The target is a nonstructural protein from unclassified Microviridae, possibly one domain of it: MILQIFSVRDVQAEAFMQPFFAPAIGAALRSLTDAVNDEKHEFSKHSSDYTLYHLGSFDDNTGMVIPEDTPKRIISCLELVMKTTN

The starting design is a 92-residue minibinder: SLVEAFERIARIFREAARRVPFPKKERRQYVEYVRKLERLVDELAELERRLEEAGGDEEKREDIEMAREVAKFMIRLYIKALGKMIANALSQ

The site spans helices, strands and the target's C-terminal tail. From binder helix 3, M66 lies against target I25, H54 and I74, while E69 and V70 also meet I25. Binder F73 covers target L29 and R30, M74 reaches target I75 and L80, and L77 touches target L80 and M82, the latter shared with binder Y78. Binder D63 forms a salt bridge with target K72, and binder E59 sits near the like-charged target D69. From helix 2, binder Y33 rests on target M82 and hydrogen-bonds to the K83 backbone.

All structures and effects described here are model predictions, plausible but untested by experiment.

## Mutant 1: Y33I+D63W

With Y33I+D63W, predicted affinity decreases sharply from the starting design, our first reference. Isoleucine has no hydroxyl to offer the target K83 backbone, and both it and binder Y78 are out of steady contact with target M82. W63 trades the salt bridge for packing against target K72 and I74. Losing the hold on the tail is a likely cause, though the mutations cannot be separated.

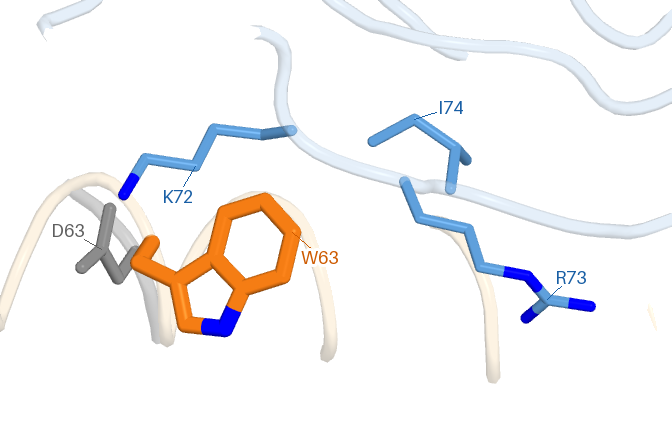
D63W beside target K72, R73 and I74, with the old side chain gray, the new one orange and target residues blue. These views use one predicted model apiece and draw its polar contacts as dashes; the text goes by what most predictions agree on, which may be fewer bonds.

## Mutant 2: E69W+L77M

E69W+L77M is expected to hurt binding badly. In the reference, these helix 3 positions touch target I25 and target L80 and M82, respectively. The mutant cannot be placed reliably on the target, so there are no new contacts to explain the loss.

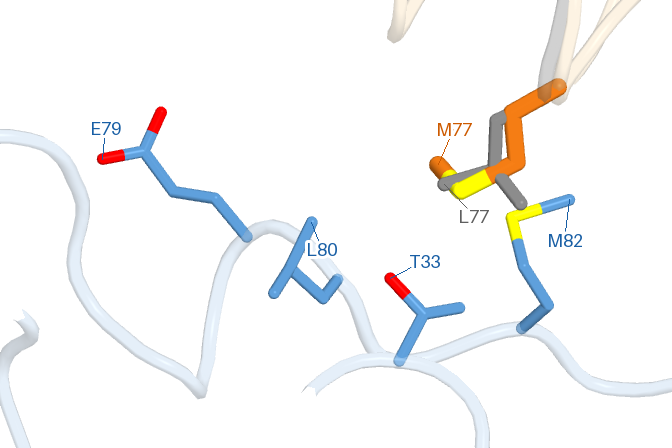
L77M with target T33, E79, L80 and M82.

## Mutant 3: Y33W+L77W

Y33W+L77W brings a large decrease in predicted affinity. Both tryptophans touch target M82, but W33 lacks the bond to the K83 backbone and W77 gives up target L80. Binder M74 also leaves target I75. The two bulky rings may fit poorly around the same methionine.

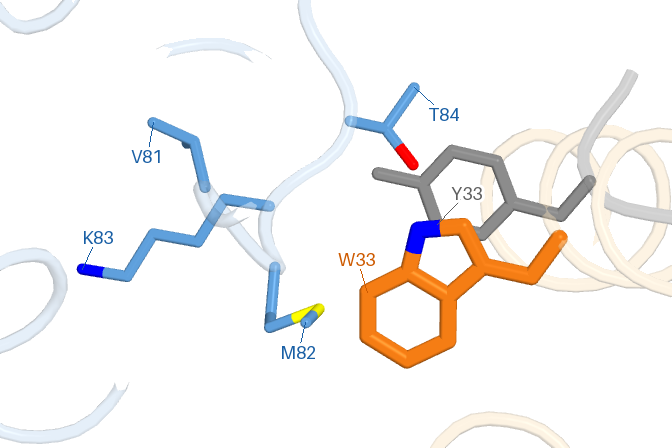
Y33W beside target V81 through T84.

## Mutant 4: L77E+A81L

L77E+A81L leaves predicted affinity about the same, and the reference stands. E77 keeps target M82 and exchanges L80 for a salt bridge with target R30. L81 packs against target M82 and T84, which alanine only grazes, and binder V70 gains target L29. However, binder K80 now lies near target R30, and that repulsion may offset the gains.

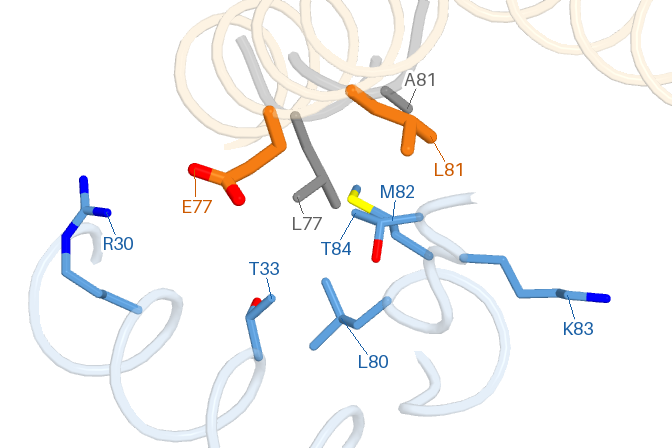
L77E+A81L with target R30, L80, M82 and T84.

## Mutant 5: Q29N

Predicted affinity increases with Q29N, which becomes the reference. On helix 2, the glutamine hardly reaches target K83, whereas the shorter asparagine hydrogen-bonds to its backbone, presumably because the amide is better placed. Binder N88 also gains a bond to the target T84 backbone, and binder L77 picks up target T33.

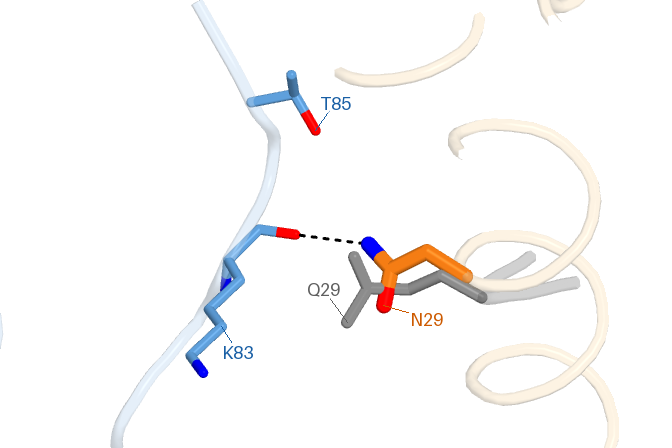
Q29N beside target K83 and T85.

## Mutant 6: L77F+K84P+N88D

L77F+K84P+N88D lowers predicted affinity. F77 adds target L80 to T33 and M82, but P84 loses target T84, and D88 loses hydrogen bonds to target T84 and N86. The bond from binder N29 goes too, as do tail contacts from binder Y78 and M85. Proline may distort the end of helix 3, although its effect is not isolated.

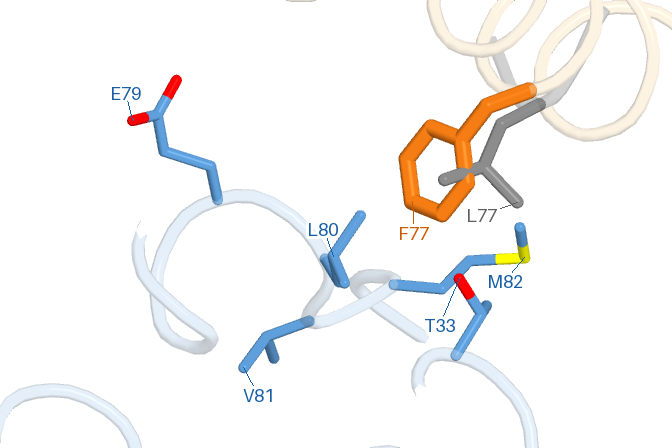
L77F among target T33, L80 and M82.

## Mutant 7: D63Q+F73I+M74Q

D63Q+F73I+M74Q is expected to hurt greatly. No trustworthy pose emerges, so any explanation rests on the old contacts. The mutations remove the charge paired with target K72, the ring over target L29 and R30, and the hydrophobic side chain against target I75 and L80. Any of these could matter.

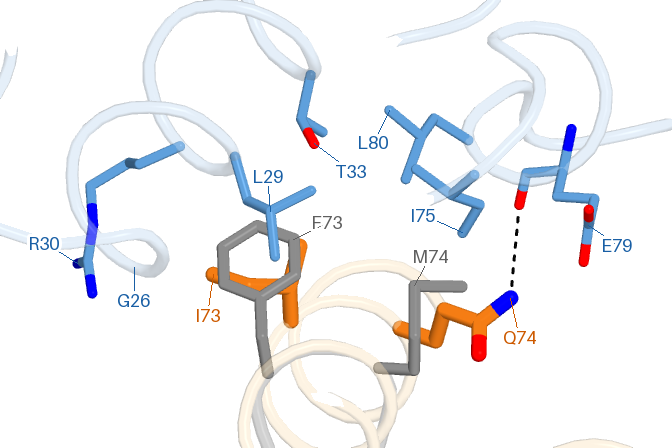
F73I+M74Q with target L29, R30, I75 and L80.

## Mutant 8: Y78H+A81H

Y78H+A81H is expected to help, and both mutations join Q29N in the reference. H78 retains little of the tyrosine's contact with target M82, but H81 packs there and hydrogen-bonds to the target K83 backbone, which an alanine side chain cannot do. Binder N29 gains target T85 and binder M74 gains target E79, while binder M85 and N88 lose their contacts with target T84. The contacts suggest a gain at position 81, but neither histidine is tried alone.

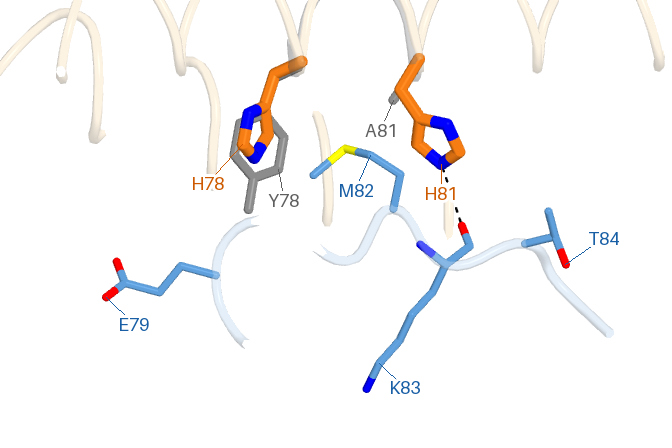
Y78H+A81H beside target E79, M82, K83 and T84.

## Mutant 9: E26L

E26L makes no appreciable difference to predicted affinity and is not kept. The leucine, on helix 2, lies against target T85, which glutamate only brushes. Apparently a nonpolar contact this near the end of the tail is worth little.

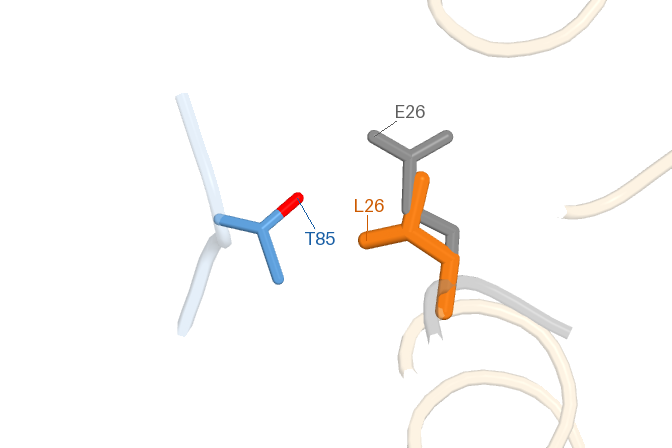
E26L next to target T85.

## Mutant 10: E26L+E69F+V70L

Predicted affinity falls steeply with E26L+E69F+V70L. F69 covers target I25 and G26, while L70 leaves I25 for target L29 and I74. L26 scarcely meets target T85, and binder N29 loses target K83 and T85. Separating binder E59 from target D69 does not make up for this. Since E26L alone is neutral, the larger side chains at 69 and 70 are the likelier cause, perhaps by shifting the binder.

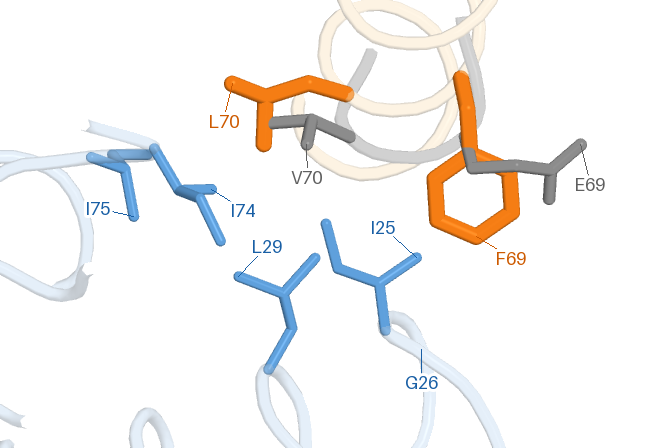
E69F+V70L with target I25, G26, L29 and I74.

## Mutant 11: K25E+F73L

K25E+F73L decreases predicted affinity by a wide margin. E25 gives up only a glancing contact with target T85. L73 keeps target L29 but loses R30, and binder M74 loses target E79. The missing ring is the more plausible cause, though the charge reversal could contribute.

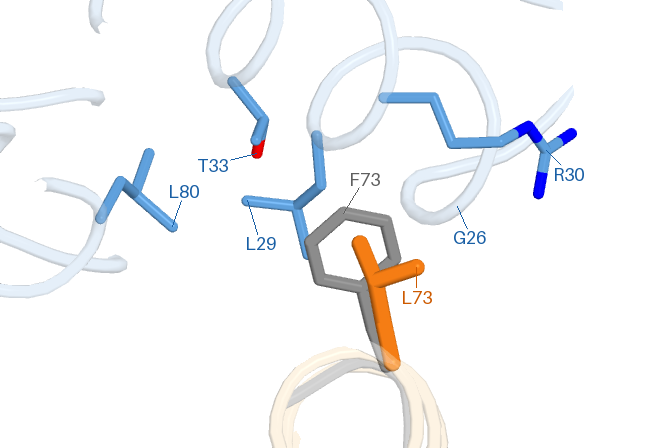
F73L among target G26, L29, R30 and T33.

## Mutant 12: E26D+N29L+D63E

With E26D+N29L+D63E, predicted affinity increases, and all three enter the reference. The shorter D26 packs against target T85 and hydrogen-bonds to it. Binder L29 gives up the asparagine's backbone bond but lies along target K83, T84 and T85. E63 loses the salt bridge to target K72. A closer fit to the tail probably outweighs the lost polar contacts, with each mutation's share unknown.

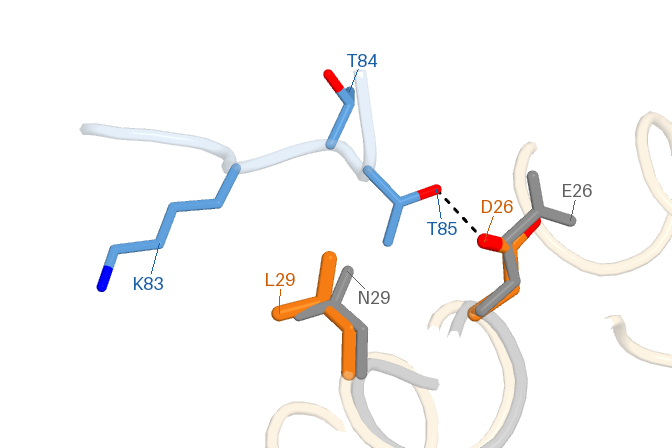
E26D+N29L beside target K83, T84 and T85.

## Mutant 13: F73L

F73L alone causes a large drop in predicted affinity. Again the leucine touches target L29 but not R30, and this time the effect belongs to one mutation. Hydrophobicity seems insufficient here: the broad, flat phenylalanine ring is probably what spans both target side chains.

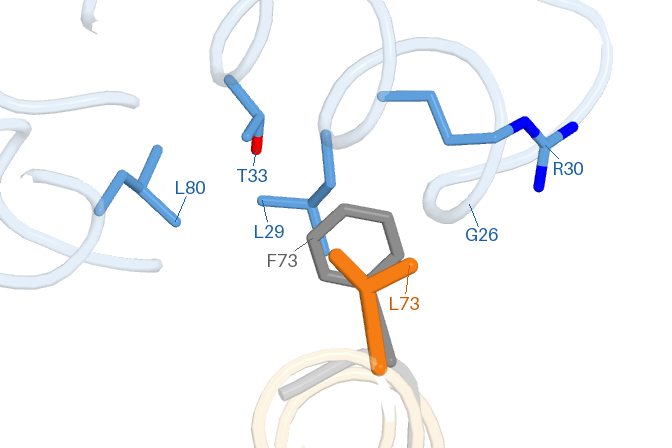
F73L with target L29, R30, T33 and L80.

## Mutant 14: D26E+M66R+H81A

D26E+M66R+H81A is expected to hurt severely. The model finds no dependable binding arrangement. Two mutations remove side chains that hydrogen-bond to target T85 and K83 in the reference, and the third puts a charge where methionine nestles among target I25, H54 and I74. Each could be costly, but none can be singled out.

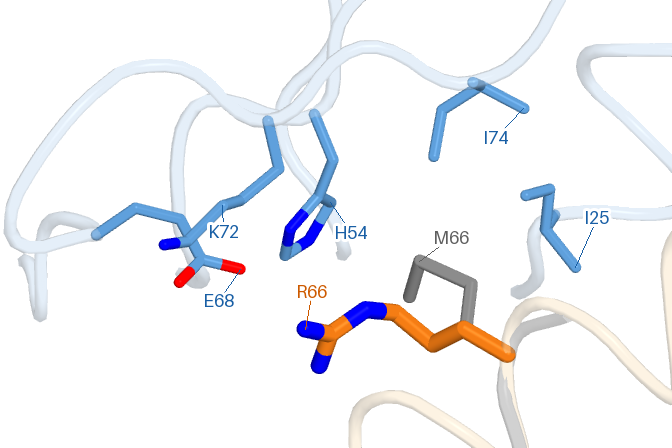
M66R laid onto the reference's pose, with target I25, H54, K72 and I74.

## Mutant 15: K25L+M74K+L77Y

Predicted affinity decreases with K25L+M74K+L77Y. L25 makes no lasting contact, where lysine skims target T85. K74 keeps target I75 and forms a salt bridge with E79 but loses L80, which Y77 now touches and hydrogen-bonds through its backbone. Binder D26 slips from target T85 to N86, and binder Y33 loses a bond to the target V81 backbone. Despite added packing from binder L29 and H78, the rearranged tail may be held less well.

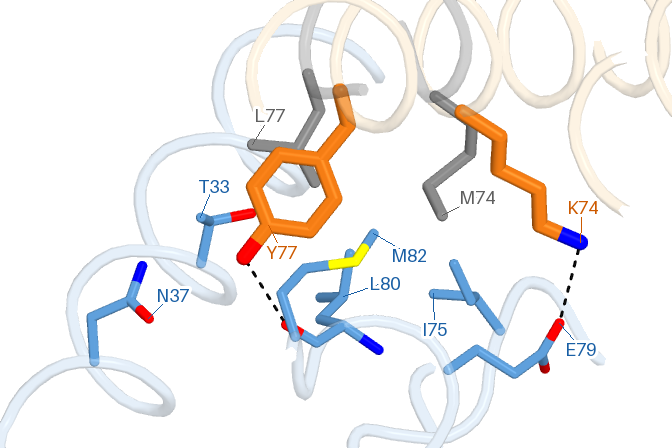
M74K+L77Y with target T33, I75, E79, L80 and M82.

## Mutant 16: D26Y+Y33E+L77V

D26Y+Y33E+L77V greatly reduces predicted affinity. Y26 touches target T85 without the aspartate's hydrogen bond. E33 loses the tyrosine's grip on target V81, M82 and K83, V77 falls short of target T33 and M82, and binder L29 leaves the tail too. This broad release of the tail probably explains the loss.

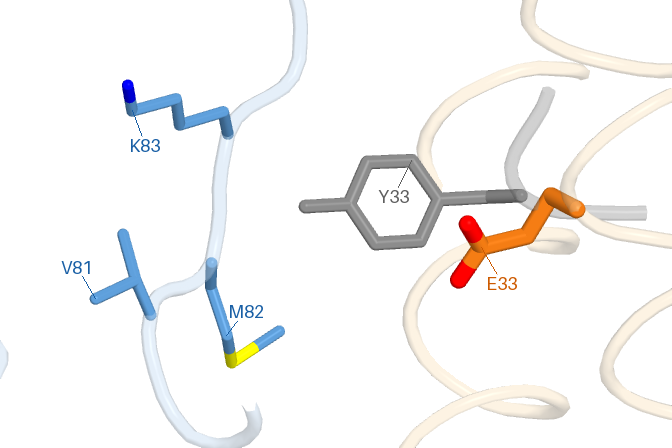
Y33E beside target V81, M82 and K83.

## The final design

The best design is mutant 12, with predicted affinity far above the start and a confidently modelled interface. It carries E26D+Q29L+D63E+Y78H+A81H: SLVEAFERIARIFREAARRVPFPKKDRRLYVEYVRKLERLVDELAELERRLEEAGGDEEKREEIEMAREVAKFMIRLHIKHLGKMIANALSQ

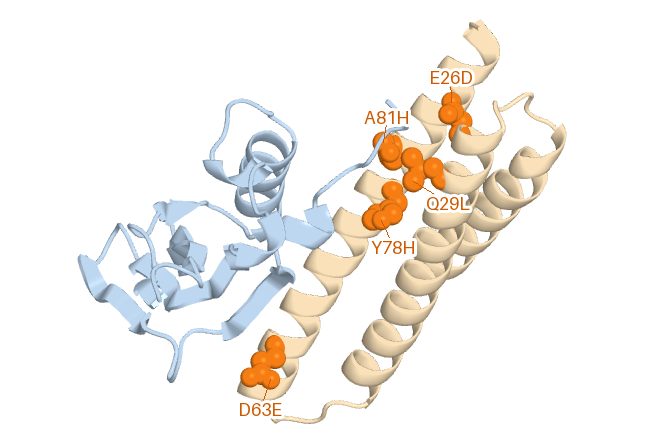
The final complex, with the target pale blue, the binder pale orange and side chains that differ from the start as orange spheres.

## What this target wants

The predictions favor a largely hydrophobic helix 3 face against the body of the target. The clearest case is phenylalanine at binder 73, spanning target L29 and R30, where leucine is a poor substitute. The best design also keeps M66 and V70 against target I25, M74 against target I75 and L80, and L77 against target T33 and M82, though the evidence for these comes from combined mutations.

Every predicted improvement involves the target's tail, which seems to suit side chains that combine packing with hydrogen bonds. Binder Y33 and H81 both touch target M82 and bond to the tail's backbone, a leucine at binder 29 lies along target K83 to T85, and an aspartate at binder 26 bonds to T85.

The predictions disfavor mutants that replace Y33, enlarge 69 and 70, put polar or charged residues at 66 or 74, place an aromatic ring at 77, or introduce proline into helix 3, although none of these changes is tested alone. Salt bridges look less valuable: new ones to target R30 and E79 come with no net predicted gain, and the best design does without the one to K72.